Biochemist: The target is a DUF3489 domain-containing protein from Alphaproteobacteria, possibly a single domain of it: MSKTTKPKSKKASSVKSKTKAEQVFSLLARPAGASIAEMMKSTSWQAHSVRGFLAGSLKKKGHTVSSELDQGGVRRYRLATAVEA

The starting minibinder is: GKKYKYLILIQMFKKNEIMGSRLFDKNGNEIKPEEELSDEEWDKFGMNVVDLNDEKEFKKMMKKVKDKKIRKEIKEARKKGYELFGYRFEYQ

Backbone model:
């Protein structure tokens, strides 16, 4: 029986399927968003790596990222939605 | 803060995963993580994305990277089909 190319479910037993980019995206999708430090911790990326990803890669994929300072003076980033309340 | 007026960032991705990310001052010297600008300082920069698929822009960007090992790394990544992003940050 030769190896045939059948569609394989990639739902393997491994649960570690998220890329670093997907982890950042998930953090940004939260209502509270994420700080640079939080994204760095999740990914083990340097600060400039996170900043470049937000500015370039996400924008190229059609996402807009907004930011604002929280009460502690920490800038939090989040995905902007088409309808912003 | 720091007297940076111009910064260059080059990132290399494979399937949306970062394979390398390098930050440089105007003279082409790499900025170490411990010397990175604060969030407040970063907010004072305007940012422009550079299309590194454009050969003229790519060559121009490579001339600003003085370390030839880093240039070779970036060129190898391009040859392997990694997605490259370039950014210019200019103090406002």
């Amino acid at each position: 029986m030769s190896k045939t190319t059948k569609p394989k479910s990639k739902k393997a037993s491994s649960v570690k399927s998220k890329t670093k980019a997907e982890q950042v995206f998930s953090l940004l999708a939260r209502p509270a968003g994420a700080s640079i430090a939080e994204m760095m911790k999740s990914t083990s990326w340097q600060a400039h790596s996170v900043r470049g990803f937000l500015a370039g890669s996400l924008k190229k994929k059609g996402h807009t990222v907004s930011s604002e300072l929280d009460q502690g003076g920490v800038r939090r980033y989040r995905l902007a939605t088409a309808v912003e309340a | 803060g720091k007297k940076y007026k111009y910064l260059i960032l080059i990132q290399m991705f494979k399937k949306n995963e970062i394979m390398g990310s390098r930050l440089f001052d105007k003279n082409g010297n790499e900025i170490k993580p411990e010397e990175e600008l604060s969030d407040e300082e970063w907010d004072k920069f305007g940012m422009n994305v550079v299309d590194l698929n454009d050969e003229k822009e790519f060559k121009k960007m490579m001339k600003k990277v003085k370390d030839k090992k880093i240039r070779k790394e970036i060129k190898e990544a391009r040859k392997k089909g990694y997605e490259l992003f370039g950014y210019r940050f200019e103090y406002q």

Structural biologist: All the structures and binding effects here are computed predictions, not measurements.

Biochemist: The first round changes the binder by E17V+E36G+F85L. What happens?

Structural biologist: Predicted affinity falls. In the starting binder, Glu17 on strand 2 hydrogen-bonds to the backbone of target Lys20, loop residue Glu36 does the same at target His48, and Phe85 on strand 4 lies against target Gly56, Ser57 and Lys60. The changes remove both carboxylates and the aromatic ring. The variant cannot be placed reliably on the target, and no single change can be blamed.

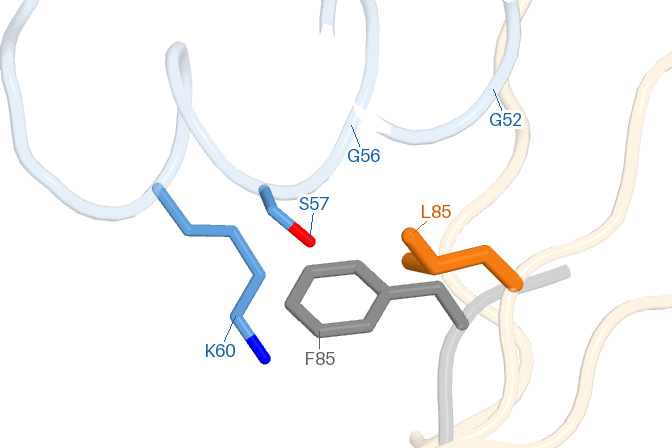
F85L beside target Gly52, Gly56, Ser57 and Lys60, with the old side chain gray, the new one orange and the target residues blue. Throughout, dashed lines are the polar contacts of just the one model drawn; the description keeps to bonds found in a majority of the models.

Biochemist: What about S21H+W42L?

Structural biologist: That is a poorer predicted binder than the start. The binder's Ser21, on strand 2, hydrogen-bonds to target Ser49, while its Trp42, on helix 1, rests against target His48 and Arg51. The new contacts are uncertain, but histidine may crowd the serine's space, and leucine offers less surface than tryptophan.

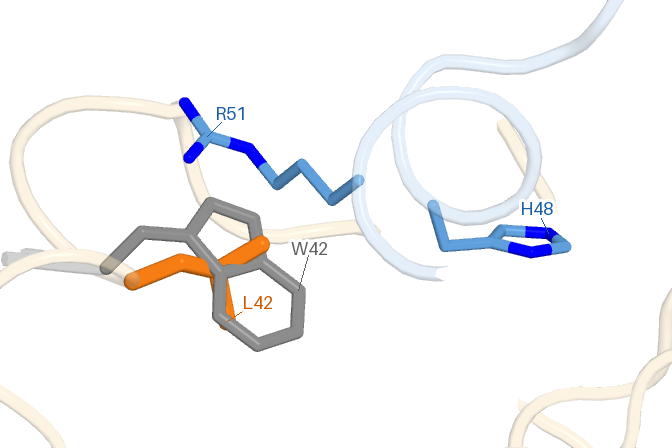
W42L laid onto the earlier design's pose, with target His48 and Arg51.

Biochemist: How does L23E+P33A fare?

Structural biologist: It is predicted to destabilize the complex. Leu23 on the binder's strand 2 touches target His48, and Pro33, in a binder loop, touches target Gln46. No dependable arrangement emerges for the variant. Putting a charge in place of a hydrophobic contact is a plausible cost, though this round doesn't separate the changes.

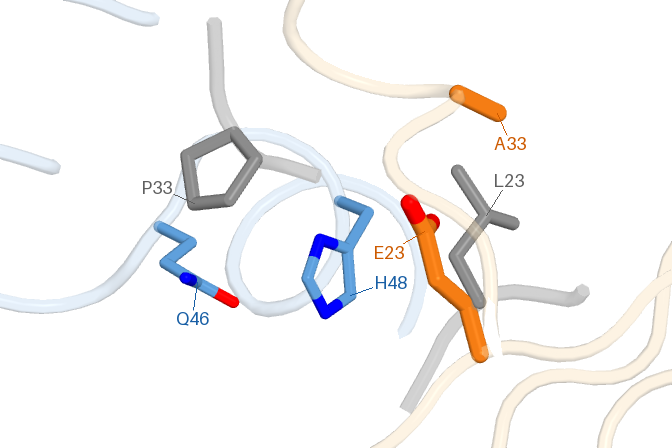
L23E+P33A with target Gln46 and His48.

Biochemist: And N16W+Y87S?

Structural biologist: The pair is predicted to be harmful. The binder's loop residue Asn16 hydrogen-bonds to target Lys61. Its Tyr87, on strand 4, covers target Gly52 and Gly56 and bonds to the Gly52 backbone. Glycines leave a flat patch on a helix that suits a ring, and serine probably cannot cover it. The bulky tryptophan could also contribute, since the variant's placement is unresolved.

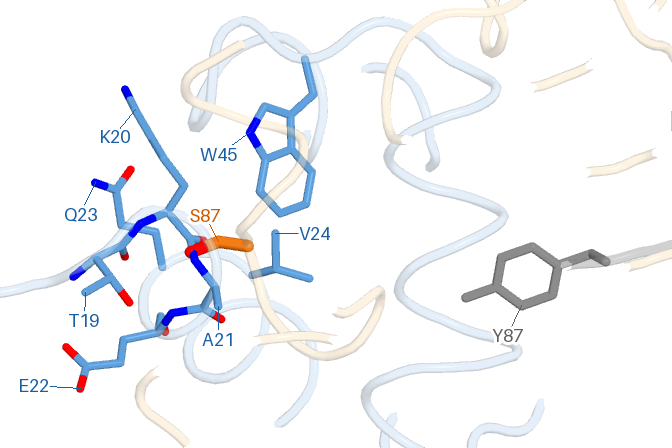
Y87S laid onto the earlier design's pose, with target Thr19 through Val24 and Trp45.

Biochemist: What does L9I+S21R+E83L do?

Structural biologist: It is expected to be a weaker binder. Leu9 on the binder's strand 1 contacts target His48, its Ser21 bonds to target Ser49, and its Glu83 on strand 4 forms a salt bridge with target Lys60. Leucine cannot keep that bridge, and arginine may be too large for the serine's site, but there is no trustworthy model of the new interface.

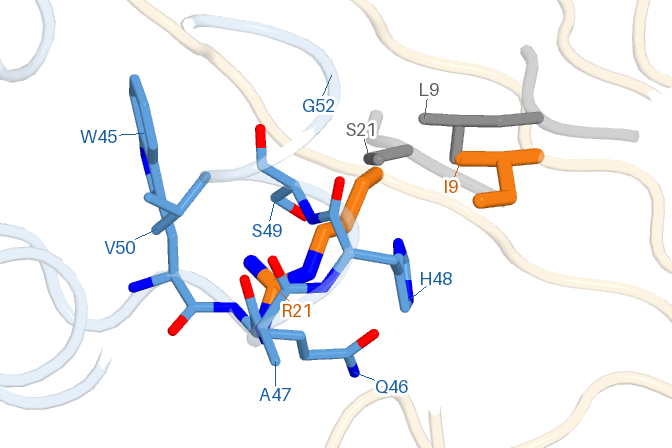
S21R+L9I laid onto the earlier design's pose, with target Trp45 through Val50 and Gly52.

Biochemist: What comes of N16D alone?

Structural biologist: It is predicted to be harmless, with no clear gain, so the start remains the incumbent. The binder loop's hydrogen bond to target Lys61 becomes a salt bridge, but the new negative charge also sits near target Glu22. Attraction and repulsion may roughly cancel.

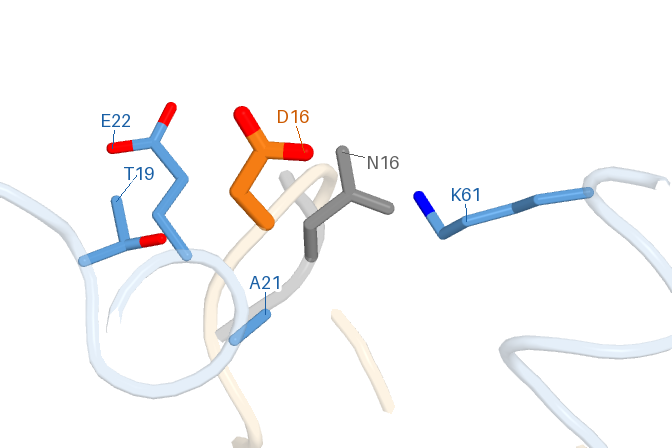
N16D with target Thr19, Ala21, Glu22 and Lys61.

Biochemist: And N16G+E17D?

Structural biologist: Predicted affinity stays about level, and neither change is kept. Binder Gly16 gives up the bond to target Lys61 but makes a backbone-to-backbone hydrogen bond with target Ala21. The binder's shorter Asp17 still touches target Thr19 while losing the bond to the Lys20 backbone. The new bond may offset those losses.

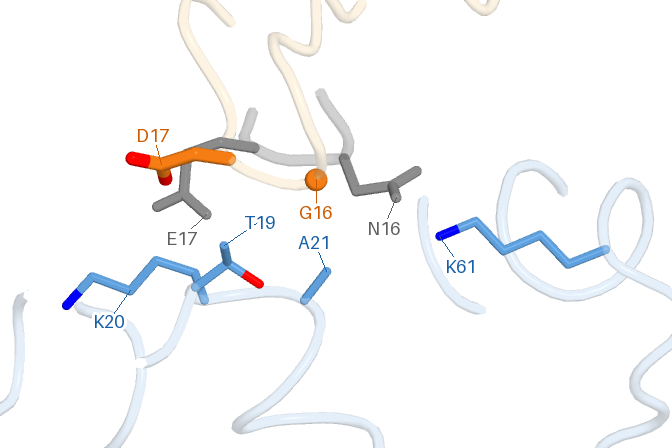
N16G+E17D with target Thr19, Lys20, Ala21 and Lys61.

Biochemist: How about P33S+E34D+F89L?

Structural biologist: Predicted affinity rises, and this becomes the incumbent. In the binder, Ser33 touches target Gln46 as the proline did. Neither loop position 34 nor position 89 on strand 4 contacts the target steadily, before or after. Elsewhere, binder Asn16 now nestles against target Lys61. These contacts don't really explain the gain, and no one change earns the credit.

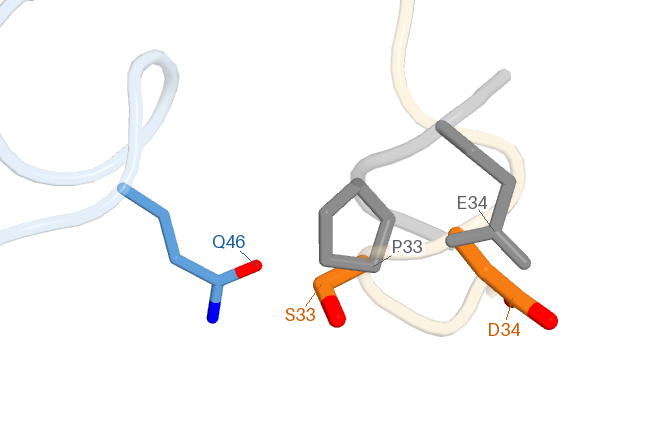
P33S+E34D with target Gln46.

Biochemist: On that incumbent, what does E36D+W42L do?

Structural biologist: It is predicted to destabilize the complex. Binder Glu36 lies against target Ala47 and His48 and bonds to the Ala47 backbone, whereas the shorter Asp36 makes no lasting contact. Binder Leu42 still meets target His48 and Arg51, and adds Ala47. Farther off, binder Glu17 loses its bonds to target Thr19 and Lys20, and binder Ser33 leaves target Gln46. The shorter side chains may shift how the whole binder sits.

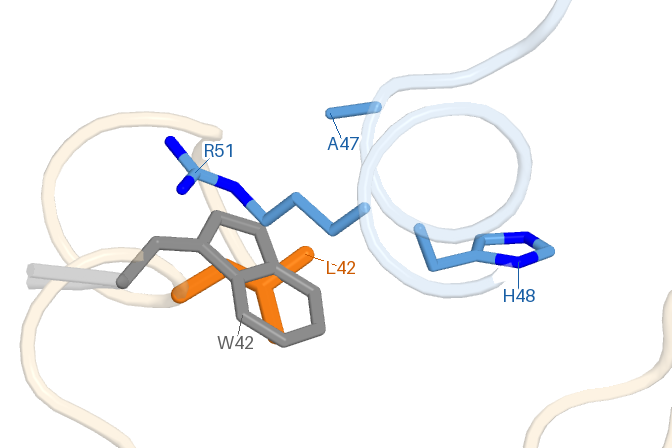
W42L with target Ala47, His48 and Arg51.

Biochemist: What is the result for R22F+W42F?

Structural biologist: Predicted affinity falls sharply. Arg22 on the binder's strand 2 only grazes target His48, while its Trp42 lies against His48 and Arg51 of the target. Phenylalanine may be too small to replace the indole, or losing the arginine may disturb the binder itself. With no reliable placement for the variant, both remain possible.

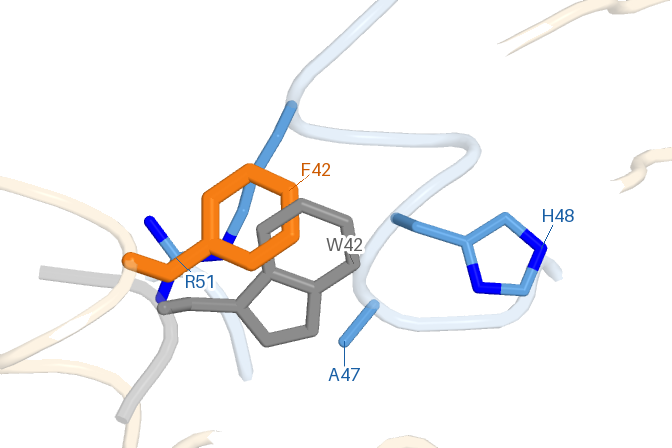
W42F with target Ala47, His48 and Arg51.

Biochemist: And E17L by itself?

Structural biologist: That is a far poorer predicted binder. In the incumbent, Glu17 touches target Thr19 and hydrogen-bonds to it and to the Lys20 backbone. A leucine side chain cannot make such bonds, and the complex is no longer well defined. Aspartate is tolerated here alongside N16G, while valine appears in a weaker predicted binder, so I infer that acidic or polar character matters more than any particular bond.

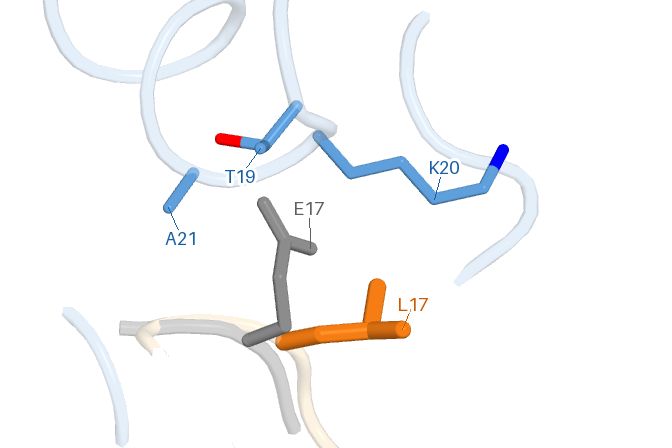
E17L with target Thr19, Lys20 and Ala21.

Biochemist: What about N48T?

Structural biologist: It is predicted to be helpful and joins the incumbent. Binder position 48, on strand 3, has no steady contact with the target as either residue, so contacts don't account for this. Threonine generally favors strands and may steady the binder's sheet.

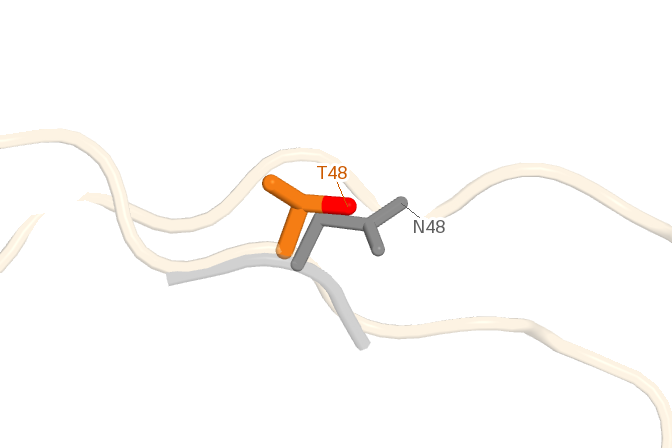
N48T, with no target residue close enough to be drawn.

Biochemist: How does L9F+I18Q+S21P compare with that?

Structural biologist: It is expected to be a much weaker binder. The incumbent's Leu9 touches target His48, its Ile18 on strand 2 sits against target Trp45 and Ser49, and its Ser21 hydrogen-bonds to target His48 and Ser49. The variant's position is uncertain. Phenylalanine may crowd the site, glutamine makes a hydrophobic contact polar, and proline removes the hydroxyl and can distort a strand. Any of these could contribute.

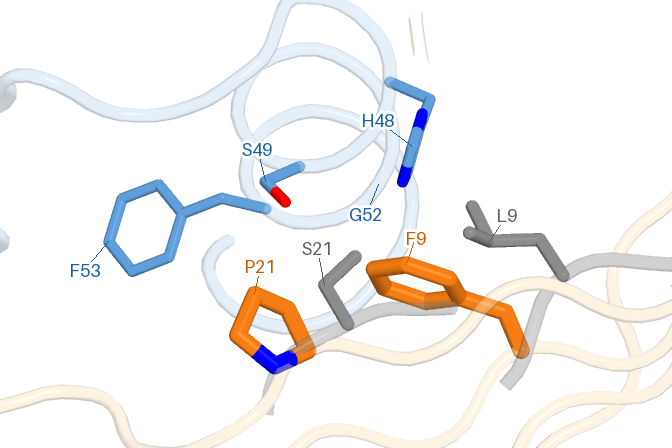
L9F+S21P with target His48, Ser49, Gly52 and Phe53.

Biochemist: And the round with L9Y+L23I+E83D?

Structural biologist: Those changes are predicted to be very harmful. Binder Leu9 and Leu23 both lean on target His48, and binder Glu83 lies along target Lys60 in a salt bridge. The new contacts can't be read with confidence. Tyrosine's bulk and isoleucine's branching may spoil the fit around the histidine, while aspartate keeps the charge but may lack the reach.

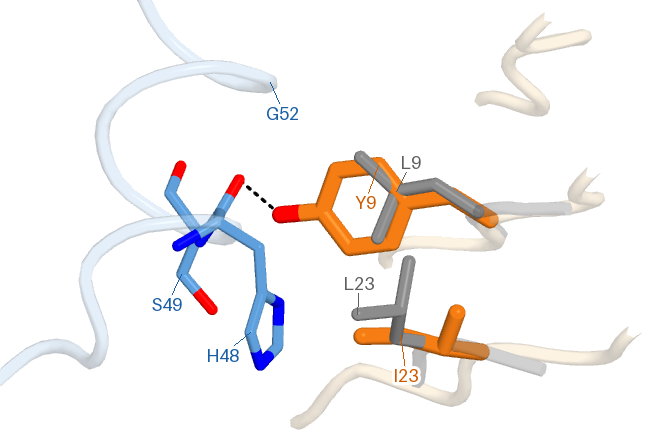
L9Y+L23I with target His48, Ser49 and Gly52.

Biochemist: What happens with N16D+G46K?

Structural biologist: The pair is predicted to stabilize the complex, and both are carried forward. Binder Asp16 again turns a hydrogen bond with target Lys61 into a salt bridge, close to target Glu22. Lys46 on the binder's strand 3, like the glycine before it, makes no steady target contact. Elsewhere, binder Lys32 and Asp34 gain backbone hydrogen bonds to target Gln46, and Asp34 takes over from Ser33 in resting against it. Binder Ile18 leaves target Ser49, and binder Glu36 loses a bond to the backbone of target His48. N16D alone looks neutral on the starting design, so the gain may involve G46K, the pairing or the intervening changes.

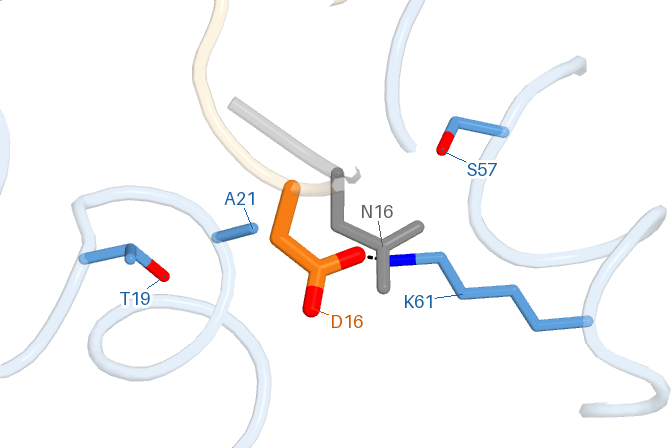
N16D with target Thr19, Ala21, Ser57 and Lys61.

Biochemist: What does R22Y do?

Structural biologist: Predicted affinity falls, so the incumbent stands. Binder Tyr22 only brushes target His48, as the arginine does. Binder Asp16 gains contact with target Ala21, while binder Trp42 loses contact with target Ala47. These small shifts offer no clear explanation, though both variants with a ring at position 22 are poorer predicted binders.

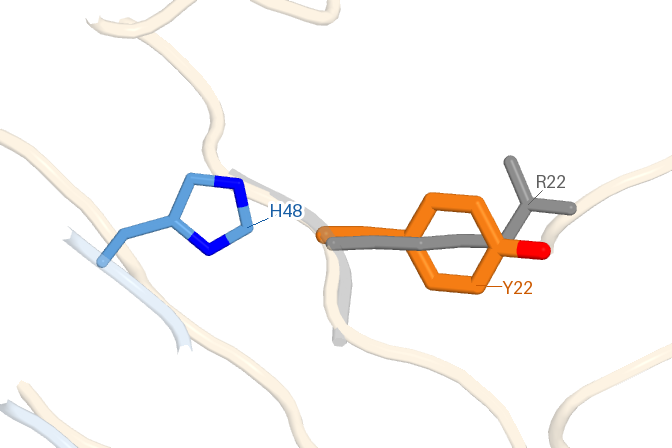
R22Y with target His48.

Biochemist: Which design comes out best overall?

Structural biologist: The one carrying N16D+P33S+E34D+G46K+N48T+F89L. It is a far better predicted binder than the start, and its interface is modelled with confidence.

Its sequence is: GKKYKYLILIQMFKKDEIMGSRLFDKNGNEIKSDEELSDEEWDKFKMTVVDLNDEKEFKKMMKKVKDKKIRKEIKEARKKGYELFGYRLEYQ

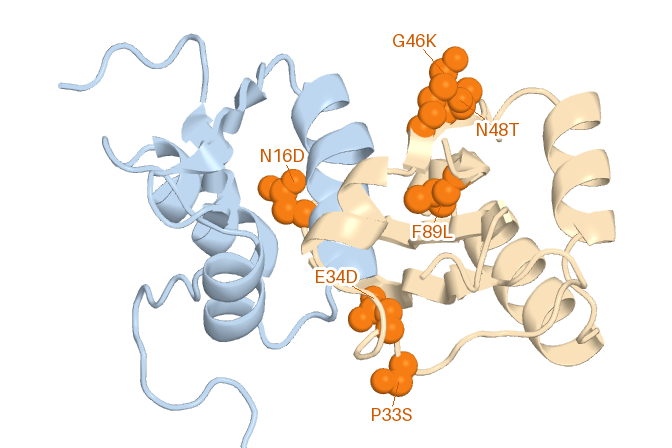
The whole final complex, with the target pale blue, the binder pale orange and the side chains that differ from the start as orange spheres.

Biochemist: So what does this target want from a binder?

Structural biologist: The predictions favor a close fit along the target helix that begins near Ala47. Binder Leu9, Leu23 and Trp42 give target His48 hydrophobic and aromatic neighbors, and the binder's small Ser21 hydrogen-bonds to His48 and Ser49. Further along, the binder's Phe13, Phe85 and Tyr87 lay rings over the target's Gly52 to Ser57 stretch, and its Gln11 bonds to the helix backbone. Binder Ile18 covers target Trp45, while binder Lys32 and Asp34 hold target Gln46 through their backbones.

They also favor acidic side chains opposite the target's positive charges: binder Asp39 and Asp43 at Arg51, Asp43 also at Arg75, Glu83 at Lys60 and, more optionally, Asp16 at Lys61. Binder position 17 seems best left acidic, although it is not among the final design's steady contacts.

The predictions argue against leucine at binder position 17 and tyrosine at 22. Less certainly, because those changes come in groups, they disfavor rings at 9, bulk or proline at 21, and smaller side chains at 42, 83, 85 or 87. Every predicted gain keeps the central contact residues and includes a change to a strand position with no steady target contact, so the predictions favor preserving that center while varying the sheet and loops around it.